Scientist: What is the starting design, and how does it sit on the target?

Colleague: The target is a phage tail protein from Oceanospirillaceae, possibly just one domain of it: MKTLNSLNELIYQNRKVLNVSLNSFDVFMESGKLEAGSNKEDDNGLHYADYRYQVALQIENMHADRGGILLVLLHQWVTALEYRSDLDAPDIVTTVLTGQKLDVEMTLEVRDPIYLTRDDEGPIVIRGQKYSFGDHVLNVAESVTVTGSIKL

The starting design is a 71-residue minibinder: NPPSRPLTAAEFDELLIELKELRKKYPGNNPQNIKRAYFRFKRAVRKLRPDLTEDEIVDLFKEVMARIAAQ

Every structure and binding effect described here is computed, not measured. The binder's second helix lies across acidic target strands. Its R36, R40, K42, R43 and R46 form salt bridges among target D26, E30, E60, D103 and E105, with binder F39 packed in their midst. Binder K25, in the first helix, and Y26, in the following loop, reach target E30.

Scientist: What does the first trial, Y26F, do?

Colleague: It is expected to enhance affinity. The binder's ring still packs on target F28, though its hydrogen bond to target E30 goes, as does binder K25's salt bridge there. Perhaps the hydroxyl does not repay the cost of shedding water. F26 is carried forward.

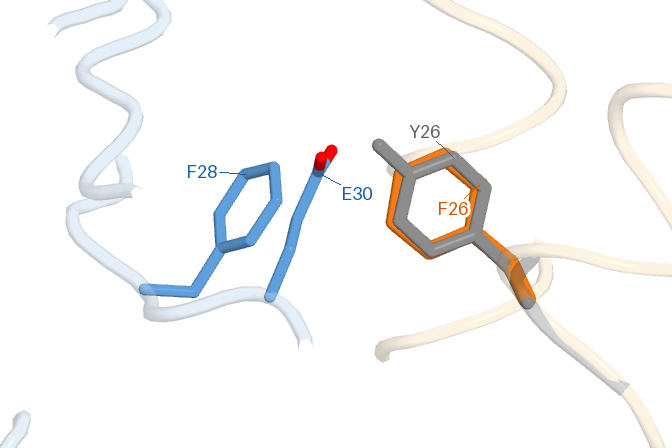
Y26F beside target F28 and E30, with the old side chain gray, the new one orange and target residues blue. Dashes in these pictures mark polar contacts in a single prediction; the text goes by what most predictions agree on, which may be fewer bonds.

Scientist: And adding R46K and L52M?

Colleague: The result is expected to be a stronger binder, so both stay. In the second helix, R46 lies against target L97 and pairs with D103, whereas K46 rests on T95. Loop position 52 makes no lasting target contact with either side chain. Lysine may fit better, but the mutations are not separated.

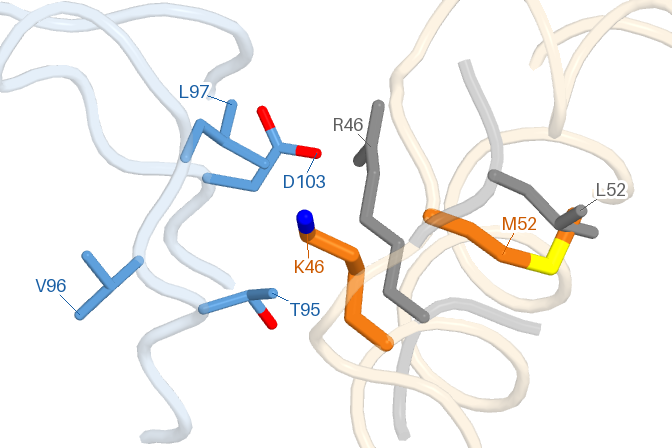
R46K and L52M, with target T95, L97 and D103.

Scientist: How about R36V with R43N?

Colleague: Affinity is expected to fall sharply against the best design so far, and no reliable pose emerges. Binder R36 pairs with target D26 and lies on F28, while R43 pairs with E105 and lies on V93. Short, neutral replacements probably lack the necessary reach and charge.

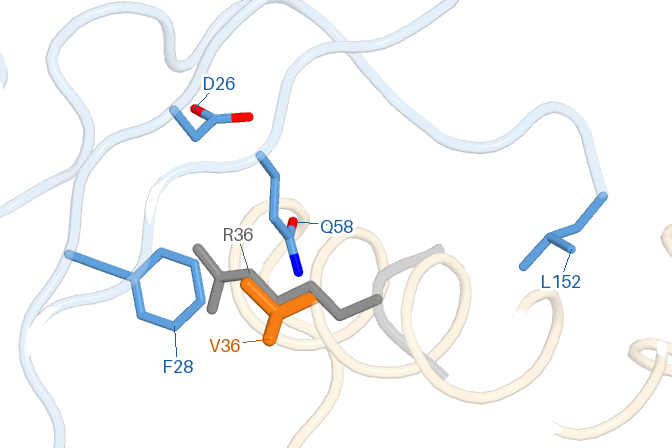
R36V near target D26 and F28.

Scientist: What about Q32D and K35T?

Colleague: That variant is expected to be a much weaker binder, with an uncertain placement. Both sites are in the second helix, where Q32 hydrogen-bonds to target D26, and K35 engages the N23 backbone and E60. Adding an acid while removing a positive charge plausibly suits this acidic surface poorly.

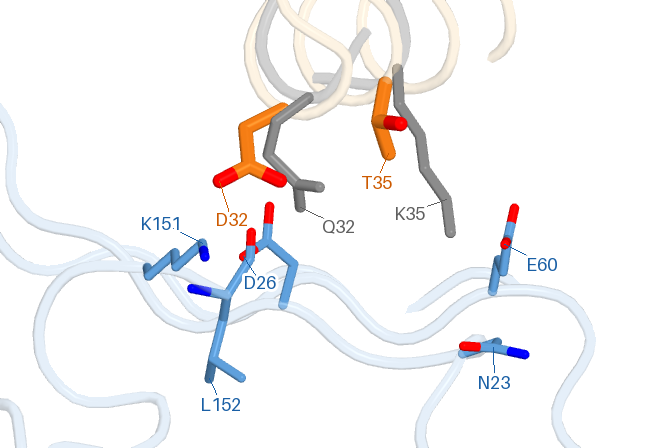
Q32D and K35T on the earlier pose, with target N23, D26 and E60.

Scientist: And Q32E with F39L?

Colleague: They are expected to reduce affinity greatly, leaving no dependable pose. Glutamate could repel target D26, and leucine lacks the broad ring that binder F39 spreads over target Q58, I59, E60, D103 and E105. Either could be responsible.

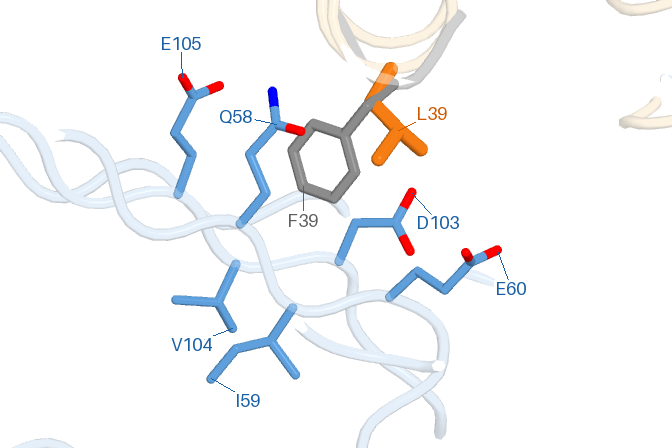
F39L among target Q58, E60, D103 and E105.

Scientist: What does K42Y do alone?

Colleague: It is expected to make a far weaker binder. K42, in the second helix, forms a salt bridge with target D103, which a bulky, neutral tyrosine cannot do. The variant has no trustworthy pose, suggesting that lysine's charge or slim shape matters here.

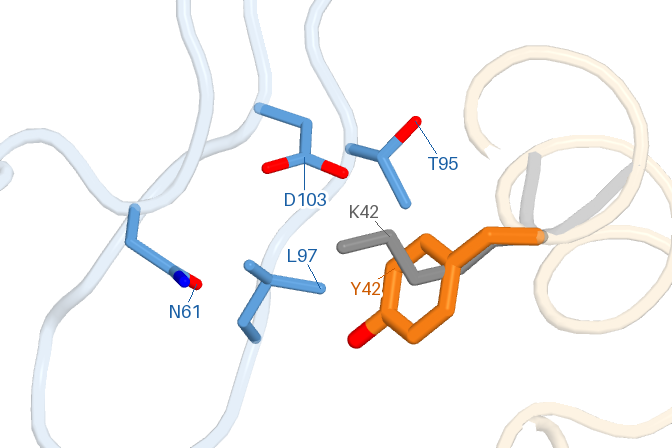
K42Y on the earlier pose, near target L97 and D103.

Scientist: And E54Y, in the third helix?

Colleague: This mutation is expected to reduce affinity. Binder E54 only grazes target N61 and L97, while tyrosine settles against L97. The added packing does not explain the loss.

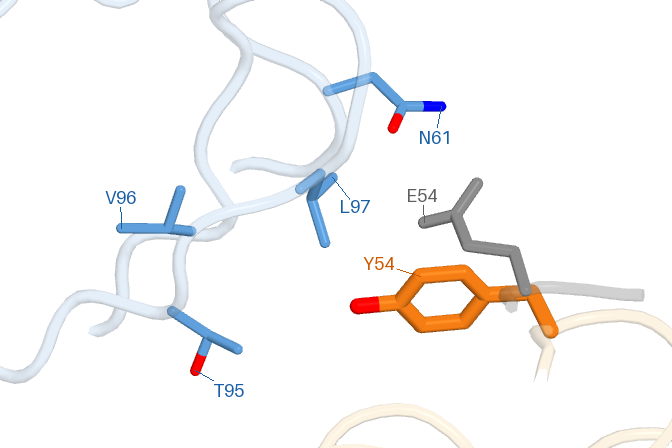
E54Y beside target N61 and L97.

Scientist: What happens with F26Y and K46R?

Colleague: A large drop in affinity is expected. Binder Y26 regains its hydrogen bond to target E30, and R46 leaves T95 for L97 and D103, so extra polar contacts need not help. This is the starting design plus L52M, which suggests methionine alone does not account for the earlier gain.

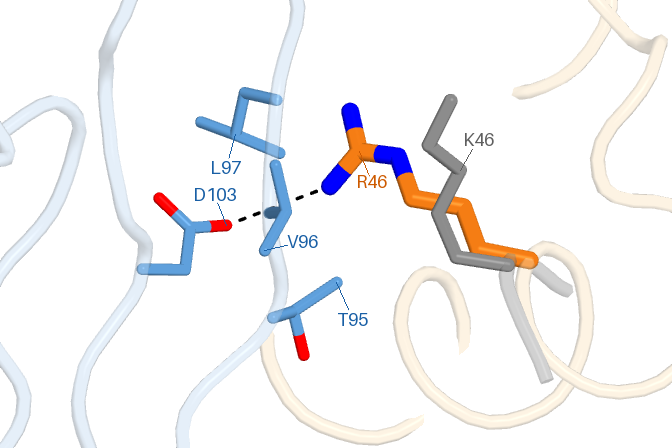
K46R with target T95, L97 and D103.

Scientist: And F39H with R43Y?

Colleague: The pair is expected to reduce affinity severely, and the binder cannot be placed with confidence. Histidine offers a smaller, more polar ring over target Q58 and E60, and tyrosine cannot replace binder R43's salt bridge to E105. Aromatic character alone seems insufficient.

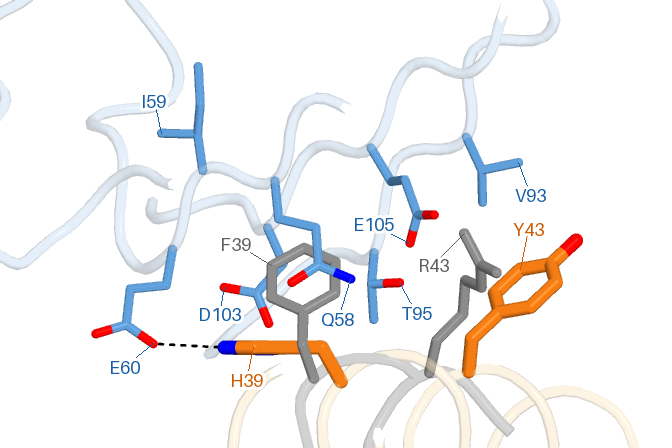
F39H and R43Y, with target Q58, E60, V93 and E105.

Scientist: How do R36L and K42M fare?

Colleague: They are expected to give a much weaker binder, without a convincing pose. Both keep hydrocarbon for packing but give up the charges that pair with target D26 and D103, a likely cause.

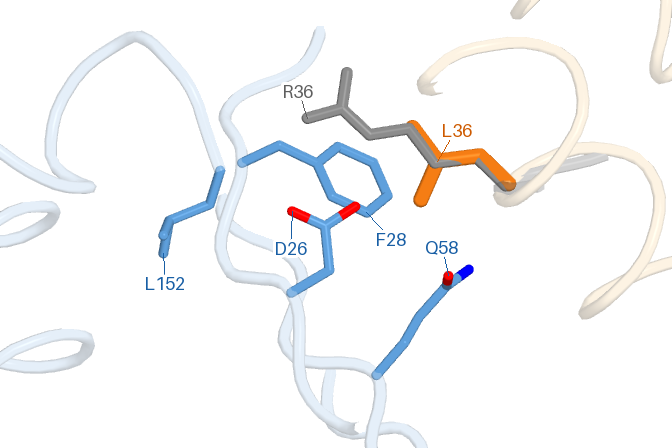
R36L on the earlier pose, near target D26 and F28.

Scientist: What about K25R and R40H?

Colleague: Expected affinity falls steeply, and the pose is unresolved. In the best design so far, binder K25 again pairs with target E30, while R40 bridges E30 and E105. K25R preserves charge, so the short, mostly neutral histidine is the likelier problem, though it is not tested alone.

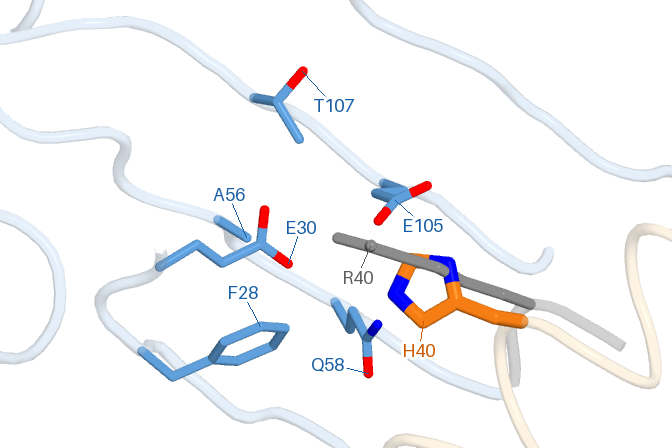
R40H near target E30 and E105.

Scientist: And F26Y with R36Y?

Colleague: This one is expected to be a weaker binder. Y26 again hydrogen-bonds to target E30. Y36 packs on target D26 and F28 but loses arginine's salt bridge, and binder K35 pairs with D26 instead. Binder E54 gains contact with target L97, while F39 loses I59. The rearrangement may compensate only partly.

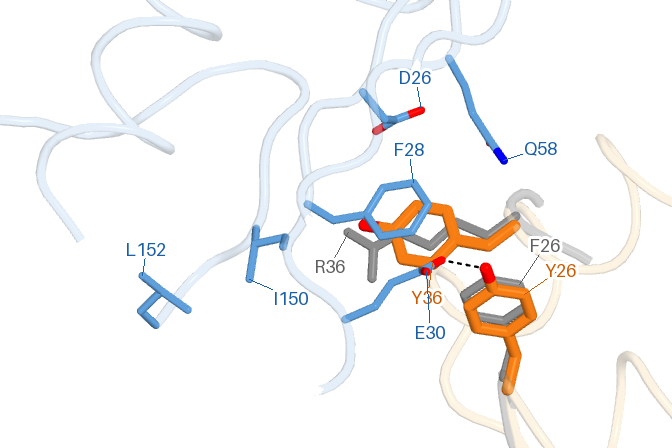
F26Y and R36Y, with target D26, F28 and E30.

Scientist: What do Q32R and Y38R do?

Colleague: Together they are expected to enhance affinity, and both are carried forward. Binder position 32 trades its hydrogen bond to target D26 for a salt bridge. Position 38, in the same helix, has no persistent target contact before or after. Binder K42 now also packs on target D103, while F39 loses I59. The new bridge and the extra positive charge could each contribute.

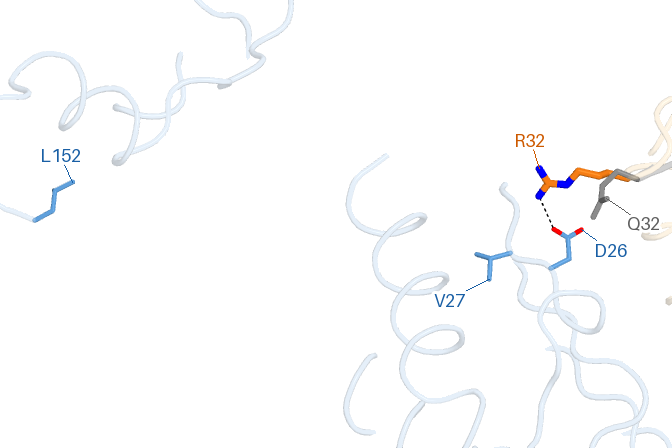
Q32R beside target D26 and V27.

Scientist: And F39L with R40A?

Colleague: Against the new best design so far, they are expected to reduce affinity dramatically. No credible pose remains. The binder loses its central ring and its bridges to target E30 and E105, probably undermining the middle of the interface.

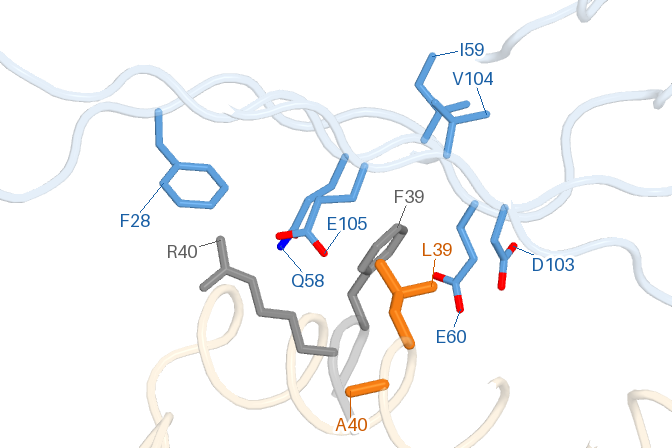
F39L and R40A, with target Q58, E60, D103 and E105.

Scientist: What about N30D and V64L?

Colleague: Affinity is expected to stay about the same, and neither is kept. Binder position 30 is in a loop and 64 is in the third helix. Neither holds a contact with the target before or after, which may explain the tolerance.

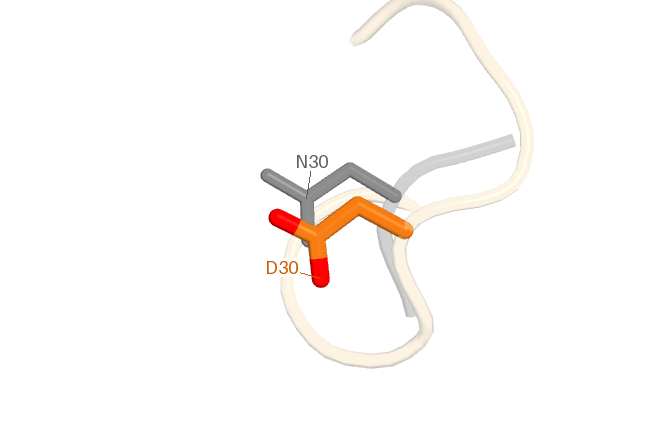
N30D, with no target residue close enough to draw.

Scientist: And R36Q with E54F?

Colleague: A far weaker binder is expected. Q36 still lies on target F28 but offers D26 a hydrogen bond in place of a salt bridge. F54 packs on target L97, as E54 now does. Binder R32 gains a hydrogen bond to the target V27 backbone, while K42 stops packing on D103. Lost charge at 36 is a plausible cause, but a ring at 54 may also cost something.

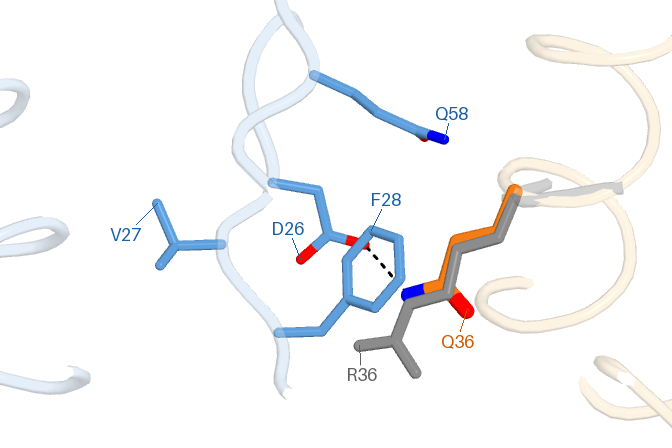
R36Q beside target D26, V27 and F28.

Scientist: How about K42Y with K46L?

Colleague: These are expected to reduce affinity heavily, with no settled pose. They replace the lysine bridging target E60 and D103 and the one resting on T95. K42Y is very costly alone, so this says little about leucine.

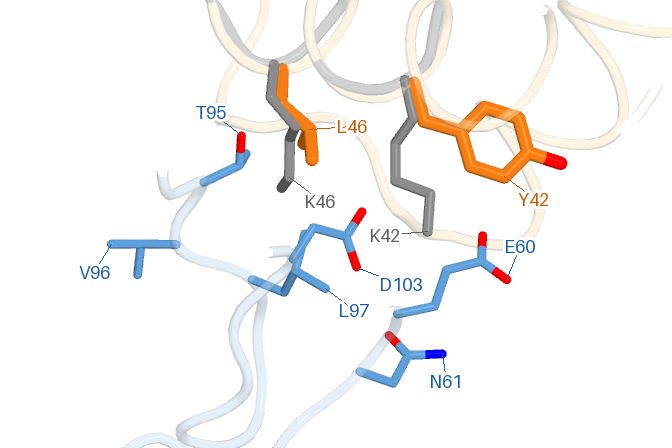
K42Y and K46L on the earlier pose, with target E60, T95 and D103.

Scientist: And K46Q by itself?

Colleague: It is expected to make a weaker binder. Glutamine merely brushes target T95 and L97, and binder K42 loses its packing on D103. Lysine's long, flexible chain and charge may suit this spot better.

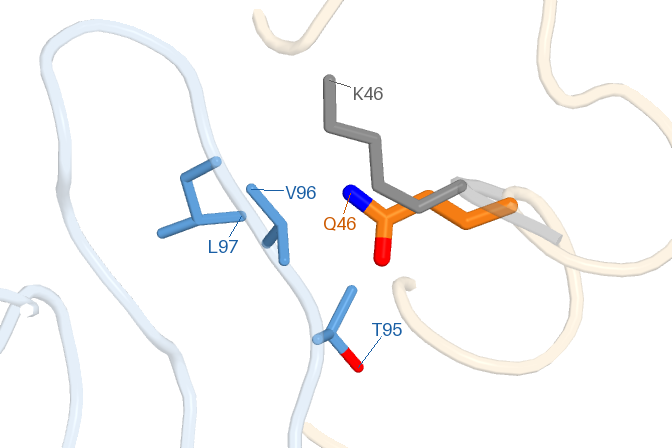
K46Q near target T95 and L97.

Scientist: What about R32Q with K46Y?

Colleague: That combination is expected to reduce affinity. Binder Q32 has no lasting hold on target D26. Y46 covers target T95 and L97, but K42 again loses its packing on D103. The wider coverage apparently does not offset the lost charges.

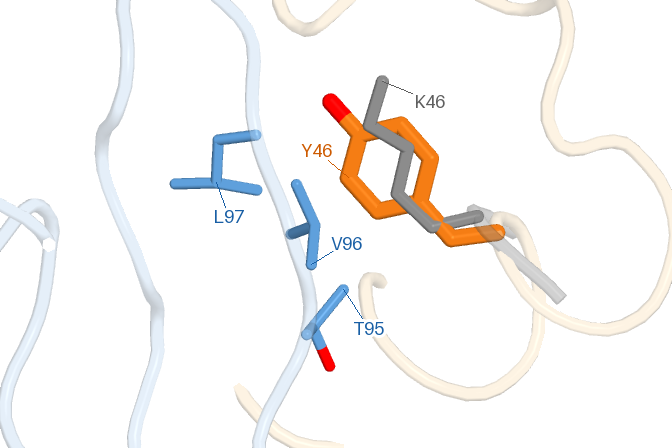
K46Y with target T95 and L97.

Scientist: Which design is best overall?

Colleague: The one carrying Y26F, Q32R, Y38R, R46K and L52M. It has a confidently predicted interface and is expected to be a far stronger binder than the start. Its sequence is: NPPSRPLTAAEFDELLIELKELRKKFPGNNPRNIKRARFRFKRAVKKLRPDMTEDEIVDLFKEVMARIAAQ

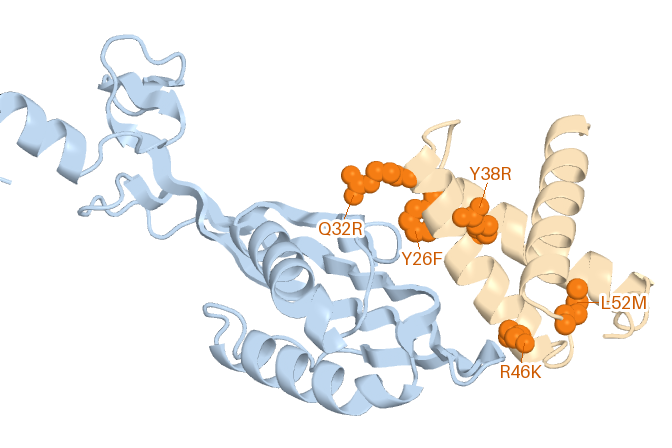
The final complex, target pale blue and binder pale orange, with side chains that differ from the start as orange spheres.

Scientist: So what does this target want from a binder?

Colleague: The predictions favor a helix of long, positive side chains around a phenylalanine. On the binder, that means R32 and R36 for target D26, R40 for E30 and E105, K42 for E60 and D103, and R43 for E105 and V93, with K35 reaching the N23 backbone. F39 covers Q58, E60, D103 and E105. At the edges, they favor phenylalanine at 26 against target F28 and lysine at 46 against T95.

They disfavor acids at binder position 32, neutral replacements for the salt-bridging residues, smaller side chains at 39 and rings at 54. Much of this rests on paired mutations, so it is firmest for F26, K42, K46 and E54, each of which is tested alone.